A nanobody against bacterial NrdH-redoxin

The starting design is a nanobody that sits against NrdH-redoxin, a small bacterial redox protein, using its three binding loops (CDRs) and part of its framework. All structures and binding outcomes here come from computation, and none has been measured.

Target sequence: MDLKLYVGPTCPYCMMVKQFIQKSGRTDVQFLDIVEDEENLKTLVEVGGRQQVPCLFVDGKPMYESRDIIRWLEANPQK

Starting nanobody: QVQLQESGGGLVQAGGSLRLSCAASGYTVSDLPHGWYRQAPGKEREFVAAIFPDGETLYADSVKGRFTISRDNAKNTVYLQMNSLKPEDTAVYYCAALVPRPGWRFYWGQGTQVTVSS

Here is the predicted structure of the unmutated complex.
């Protein structure tokens, strides 16, 4: 399962998801910063459809909204 | 037009307390997420605390248990209560409102200096 979380450096909603992942101890989520790497922003807009963070890509499918992302991660623990 | 004005900074001894205020105008404070950020000399601006429209809060690990973010909707004001202050908390503190669309846009106040002496 391919998990990519697109984030911005100062976004409070991104911090919410990051802190959840840290506390859960999972190691299978790749973080992609859209400010530090313009290609990440480009991919987020092209594949996700809009410039909004946080966005979790689950096997290439975008999921927006920090609480939905957290609920999904809770229901889908690292195997 | 979103405008933010911080106040309440100053000089305090280690172990002391301060309350920062962030007066908002041009919008209703409960409609937007707000954050407090700080910047020490020679360092990047870092996240301190956030309060979301539904009232949920979030804290950086370095301040958890010592700082409390809150808001007063009647006064259209966001607060940061800072207890058990340490010299490492010395910084300019900024209030921000986050406008989610189009794109994420931060509106920043002018900043207020907090200095914690040992």
């Amino acid at each position: 399962m391919d998990l990519k979380l697109y984030v911005g450096p100062t976004c409070p909603y991104c911090m919410m998801v990051k802190q959840f992942i840290q506390k859960s101890g999972r190691t299978d989520v790749q973080f992609l910063d859209i400010v530090e790497d313009e290609e990440n922003l480009k991919t987020l807009v092209e594949v996700g459809g809009r410039q909004q963070v946080p966005c979790l890509f689950v096997d290439g499918k975008p999921m927006y909204e920090s609480r939905d992302i957290i609920r999904w991660l809770e229901a889908n623990p690292q195997k | 037009q979103v405008q933010l004005q911080e106040s309440g900074g100053g000089l305090v001894q280690a172990g002391g307390s301060l309350r920062l205020s962030c007066a908002a105008s041009g919008y209703t404070v409960s409609d937007l997420p707000h954050g407090w950020y700080r910047q020490a000399p020679g360092k990047e601006r870092e996240f301190v605390a956030a309060i979301f429209p539904d009232g949920e809060t979030l804290y950086a690990d370095s301040v958890k248990g010592r700082f409390t973010i809150s808001r007063d909707n009647a006064k259209n004001t966001v607060y940061l209560q800072m207890n058990s202050l340490k010299p490492e908390d010395t910084a300019v503190y900024y209030c921000a409102a986050l406008v989610p669309r189009p794109g994420w846009r931060f509106y920043w106040g002018q900043g207020t200096q907090v200095t914690v002496s040992s």

Residues are numbered sequentially along each chain, not by an antibody scheme. The interface centers on the target's Pro12 and Tyr13, at the start of a helix. Nanobody Phe52 (CDR2) and Leu98 (CDR3) touch both, while Phe47, Leu58 and Tyr59 follow the helix toward target Met15, Met16 and Gln19. Nanobody Tyr37 and Phe106 meet target Thr10, and Trp104 reaches the target loop holding Gln52 and Val53. At one edge, nanobody Asp54 and Glu56 form salt bridges with target Arg67. Each step is compared with the template, the best design up to that point.

Step 1. Phenylalanine goes in place of Ala50 in CDR2, and lysine in place of Arg101 in CDR3. The alanine only grazes target Pro12, and the arginine has no steady partner. The variant is predicted to bind worse and is set aside. It has no reliable modelled position on the target, so its contacts cannot be read. A ring may be too large for the space beside Pro12, though the lysine could also be responsible.

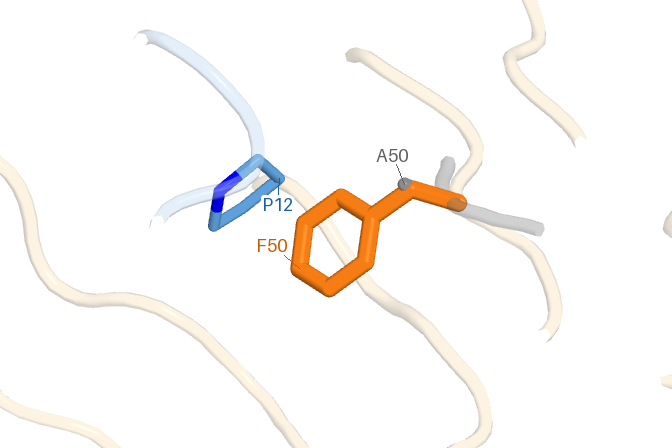
Phenylalanine in place of Ala50 near target Pro12, with the old side chain gray, the new one orange and target residues blue. The close-ups each come from a single predicted structure, whose polar contacts are dashed; the text follows the consensus of the predictions, so the two can differ.

Step 2. The changes are leucine in place of Pro33 in CDR1 and glycine in place of Asp54 in CDR2. The proline rests against target Tyr13, and the aspartate pairs with target Arg67. This design comes out behind in the prediction, and the template stays. Its placement is uncertain. Both changes loosen the backbone and one removes a charge, so either could be costly.

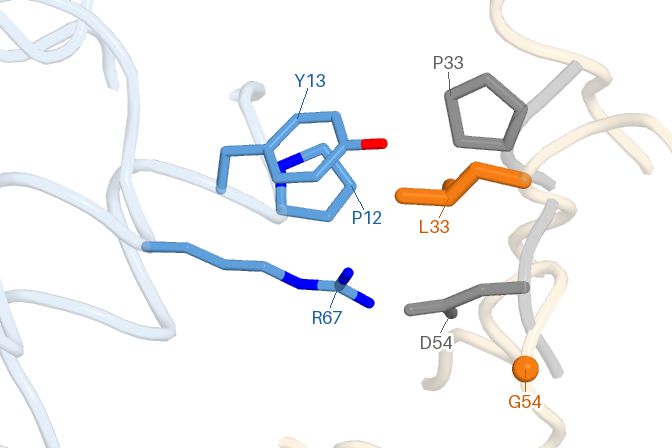
Leucine in place of Pro33 and glycine in place of Asp54, with target Pro12, Tyr13 and Arg67.

Step 3. CDR3 takes arginine in place of Pro100 and methionine in place of Trp104. The proline makes no lasting contact, while the tryptophan lies against target Tyr13 and Gln52 and hydrogen-bonds to the backbone of Val53. The pair is predicted to bind better and becomes the template. Arg100 now leans on Tyr13 and forms a salt bridge with target Glu65, as does nanobody Arg101. Met104 gives up the hydrogen bond but fits against target Cys11, Gln52 and Val53. Arginine plausibly suits this spot because its long stem can cover a ring while its tip reaches an acid, but the gain belongs to the two changes together.

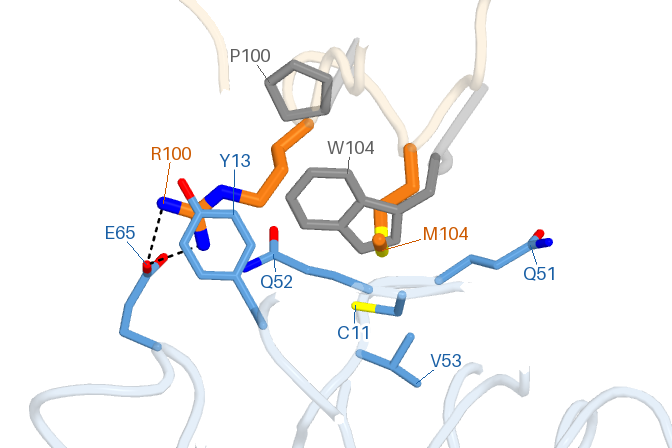
Arginine in place of Pro100 and methionine in place of Trp104, with target Cys11, Tyr13, Gln52, Val53 and Glu65.

Step 4. Asparagine comes in place of Phe52, and glutamate in place of Arg101. The phenylalanine covers target Pro12, Tyr13 and Met16, and the arginine pairs with target Glu65 while sitting near the like-charged Arg50. Predicted binding is far worse, so neither change is kept. No dependable arrangement emerges. A small polar residue would probably cover the hydrophobic patch poorly, although the lost salt bridge may contribute.

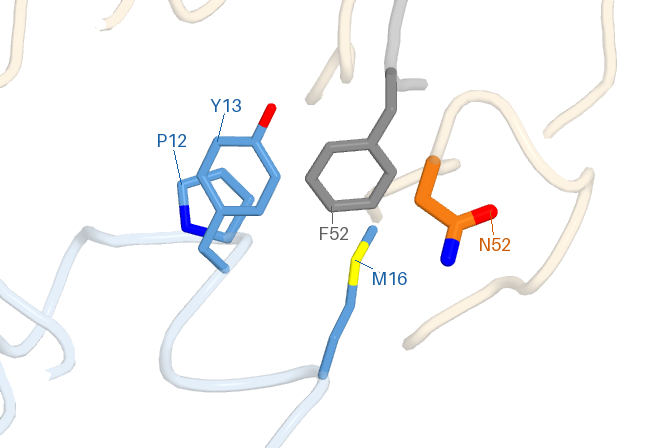
Asparagine in place of Phe52, with target Pro12, Tyr13 and Met16.

Step 5. This step puts serine in place of Asp54, the partner of target Arg67, and asparagine in place of Leu98, which touches target Pro12 and Tyr13. The variant falls behind the template in the prediction and is dropped. How it would dock is unclear. An amide against two rings seems a poor trade for leucine, but its effect cannot be separated from the loss of the aspartate.

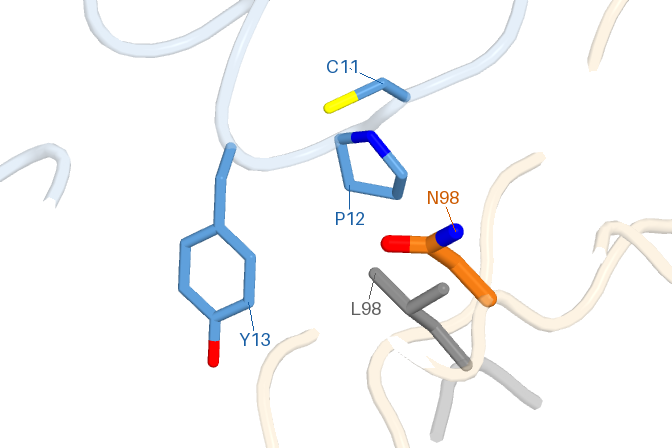
Asparagine in place of Leu98, with target Cys11, Pro12 and Tyr13.

Step 6. Leucine is tried in place of Glu56, the other partner of target Arg67, with methionine in place of Leu98, beside target Pro12 and Tyr13. The prediction is about level, and the template stands. Leu56 trades the salt bridge for contact with target Met16, and Met98 keeps both rings and adds target Cys11. Elsewhere, nanobody Leu58 loses target Gln19 and Met104 loses Gln52. The gains and losses may simply cancel.

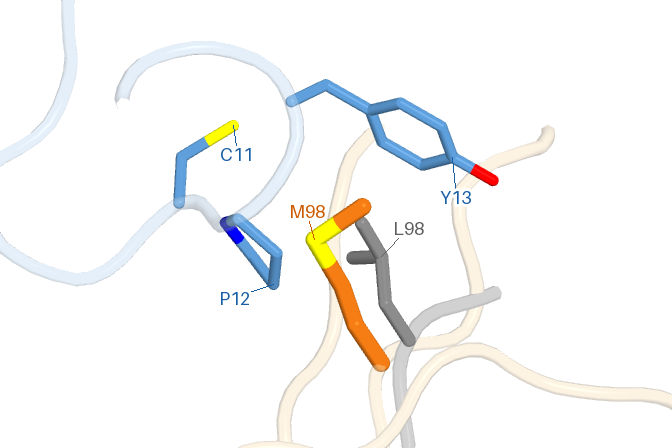
Methionine in place of Leu98, with target Cys11, Pro12 and Tyr13.

Step 7. The only change is tyrosine in place of Glu56, which pairs with target Arg67. Predicted binding is about the same, and the glutamate stays. Like the leucine before it, Tyr56 settles against target Met16. A hydrophobic contact here appears to be worth roughly as much as the salt bridge.

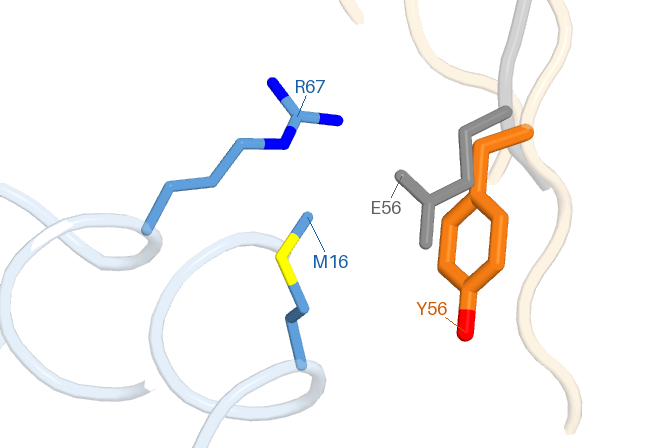
Tyrosine in place of Glu56, with target Met16 and Arg67.

Step 8. The design carries lysine in place of Arg101 and isoleucine in place of Met104. The arginine sits between target Glu65 and Arg50, and the methionine touches target Cys11, Gln52 and Val53. It is predicted to bind worse and goes no further. The model cannot place it with confidence. Isoleucine branches close to the backbone and may lack the reach for that loop, though lysine at 101 has now appeared in two variants that fell behind.

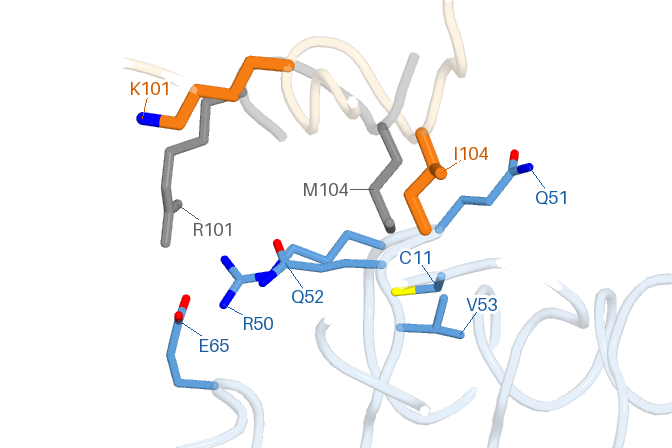
Isoleucine in place of Met104 and lysine in place of Arg101, with target Cys11, Arg50, Gln52, Val53 and Glu65.

Step 9. Tryptophan goes in place of Phe52, over target Pro12, Tyr13 and Met16, and tyrosine in place of Arg100, which meets target Tyr13 and Glu65. The result comes out far behind in the prediction and is discarded. No trustworthy binding geometry is found. The larger ring may crowd the helix, and tyrosine cannot form the salt bridge with Glu65.

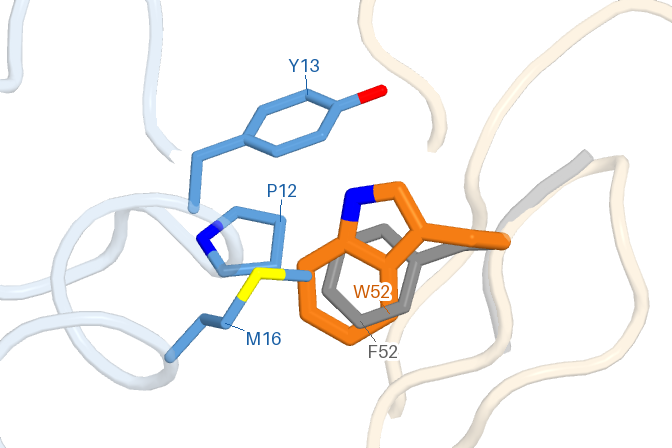
Tryptophan in place of Phe52, with the variant laid onto the template's pose beside target Pro12, Tyr13 and Met16.

Step 10. Isoleucine is tested alone in place of Leu98, the neighbor of target Pro12 and Tyr13. The two designs are roughly even in the prediction, so leucine remains. Ile98 holds Pro12 but not Tyr13, and nanobody Met104 slips off target Gln52. The position seems to accept some variation in shape among aliphatic side chains of similar size.

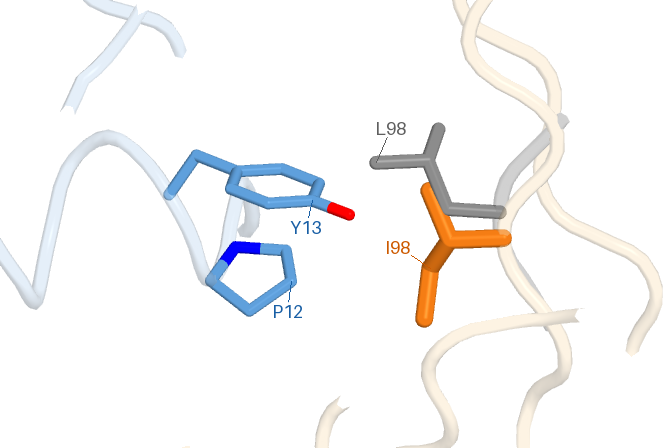
Isoleucine in place of Leu98, with target Pro12 and Tyr13.

Step 11. CDR3 receives methionine in place of Phe106, whose ring lies against target Thr10 and Pro12. This variant is predicted to bind far better and is the new template. Met106 touches the same two residues, while nanobody Arg101 loses its salt bridge with target Glu65 and Met104 loses target Cys11. The contacts do not explain the gain. Perhaps a flexible chain follows this surface more closely than a rigid ring.

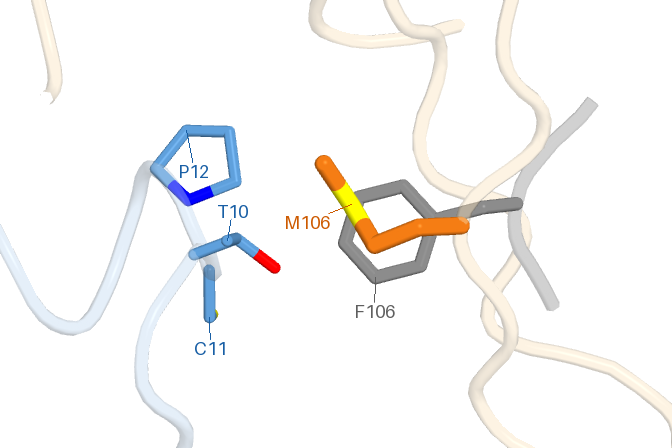
Methionine in place of Phe106, with target Thr10, Cys11 and Pro12.

Step 12. The changes are aspartate in place of Glu56, which pairs with target Arg67, and histidine in place of Arg100, which meets target Tyr13 and Glu65. The prediction puts the variant behind, and it is not kept. Asp56 preserves its salt bridge, and nanobody Pro33 gains target Pro12. His100 still touches Tyr13 but no longer pairs with Glu65. That loss is the likelier cause, since histidine is shorter and mostly uncharged and position 56 has tolerated larger changes.

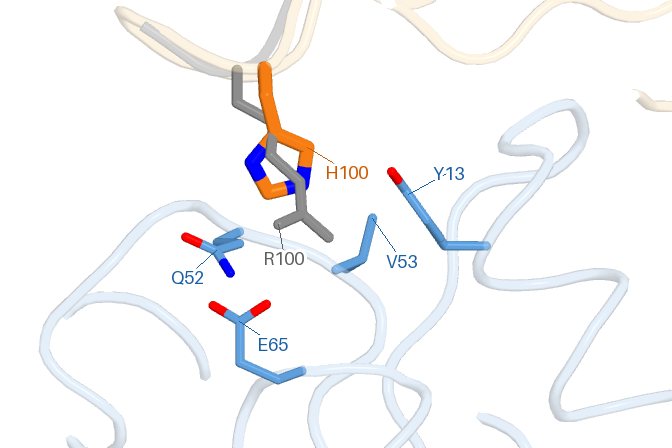
Histidine in place of Arg100, with target Tyr13, Gln52, Val53 and Glu65.

Step 13. Alanine comes in place of Leu58 in CDR2, and phenylalanine in place of Leu98. The first leucine spans target Met15, Met16 and Gln19, and the second touches Pro12 and Tyr13. This design is predicted to bind far worse, leaving the template as it is. Ala58 merely brushes Gln19. Phe98 keeps both rings, but nanobody Met106 comes away from target Thr10 and Pro12. Uncovering the target's methionines and crowding Met106 could both matter.

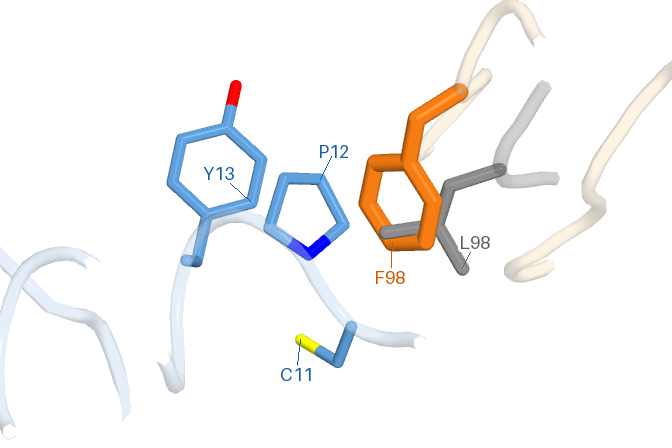
Phenylalanine in place of Leu98, with target Cys11, Pro12 and Tyr13.

Step 14. CDR2 takes tyrosine in place of Phe52 and serine in place of Pro53. The phenylalanine covers target Pro12, Tyr13 and Met16, while the proline only skims Tyr13. The pair comes out far behind in the prediction and is dropped. Its position on the target is unresolved. There may be no room for the added hydroxyl, or the loop may need the proline's stiffness.

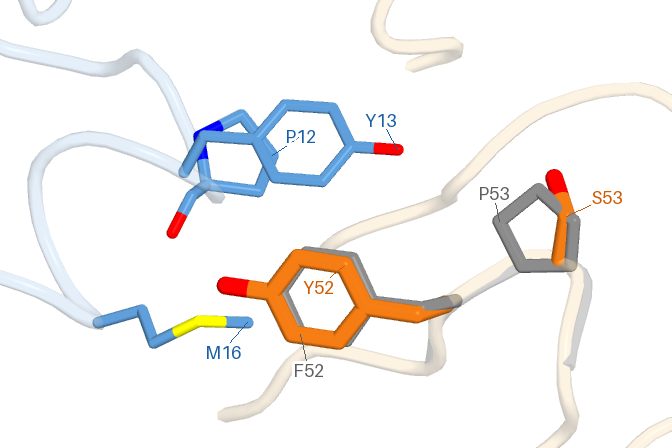
Tyrosine in place of Phe52 and serine in place of Pro53, with the variant laid onto the template's pose beside target Pro12, Tyr13 and Met16.

Step 15. Glutamine alone goes in place of Leu98, against target Pro12 and Tyr13. Binding is predicted to be far worse, and leucine stays. Gln98 touches target Cys11 and Pro12 but leaves Tyr13. Nanobody Pro33 gains target Pro12, Met104 gains target Ile34, and Lys64 comes near the like-charged target Lys23. Isoleucine also lost Tyr13 without a clear penalty, so the likelier problem is a polar amide in a hydrophobic site, which would fit step 5 too.

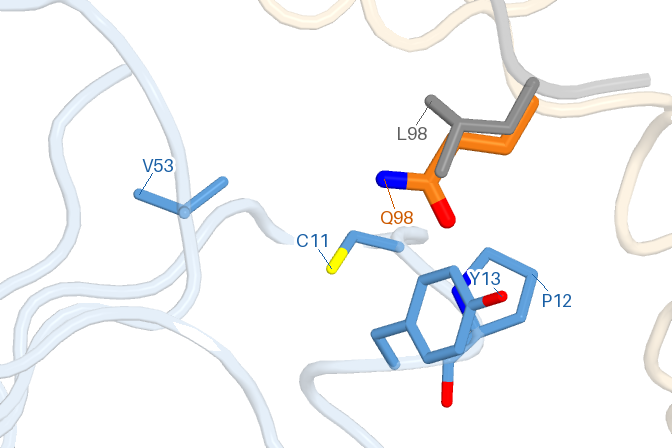
Glutamine in place of Leu98, with target Cys11, Pro12, Tyr13 and Val53.

Step 16. Glutamate goes in place of Arg101, and glutamine in place of Met104. The arginine now has only the like-charged target Arg50 nearby, and the methionine touches target Gln52 and Val53. The variant comes out ahead in the prediction and becomes the template. Gln104 keeps both contacts and restores the hydrogen bond to the Val53 backbone that tryptophan once made. Glu101 has no steady partner, but it may relieve repulsion from Arg50. Unlike in step 4, it costs no salt bridge and Phe52 is intact. Either change could account for the gain.

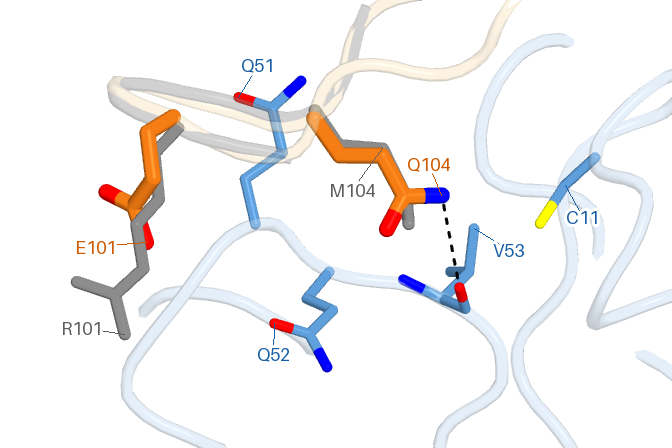
Glutamine in place of Met104 and glutamate in place of Arg101, with target Cys11, Gln51, Gln52 and Val53.

The step 16 design is the best overall. It carries Arg100, Glu101, Gln104 and Met106, all in CDR3, and is predicted to bind far better than the start, with a confidently modelled interface.

Final nanobody: QVQLQESGGGLVQAGGSLRLSCAASGYTVSDLPHGWYRQAPGKEREFVAAIFPDGETLYADSVKGRFTISRDNAKNTVYLQMNSLKPEDTAVYYCAALVREPGQRMYWGQGTQVTVSS

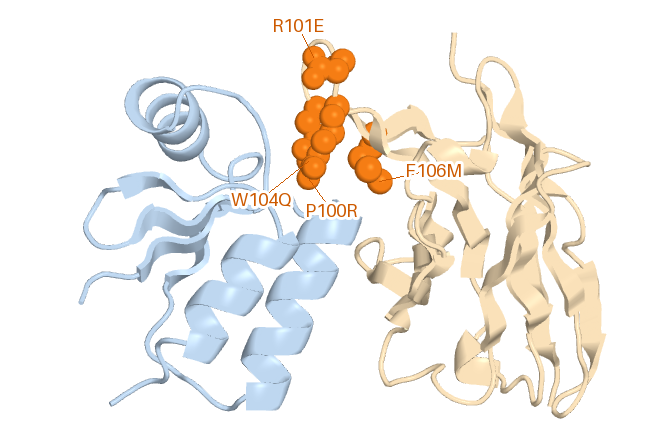
The final complex, with the target pale blue, the nanobody pale orange and the side chains that differ from the start as orange spheres.

For this target, the predictions favor hydrophobic cover over Pro12, Tyr13, Met15 and Met16. On the nanobody, that means phenylalanine at 52, leucine at 58 and a medium-sized nonpolar residue at 98. Methionine at 106, against target Thr10 and Pro12, gives the clearest predicted gain from a single change.

Beside that patch, the predictions favor long polar side chains. In the final model, nanobody Arg100 lies along target Tyr13 and Gln52 and pairs with Glu65, and both it and Gln104 hydrogen-bond to the target's Val53 backbone. Glutamate is acceptable at 101 in this setting, and position 56 can either pair with target Arg67 or rest on Met16.

The clearest thing to avoid is a polar amide at 98. The predictions also disfavor replacing Phe52 or Arg100, shrinking Leu58, and putting a ring at 50 or 98, though each of these was seen only alongside a second change.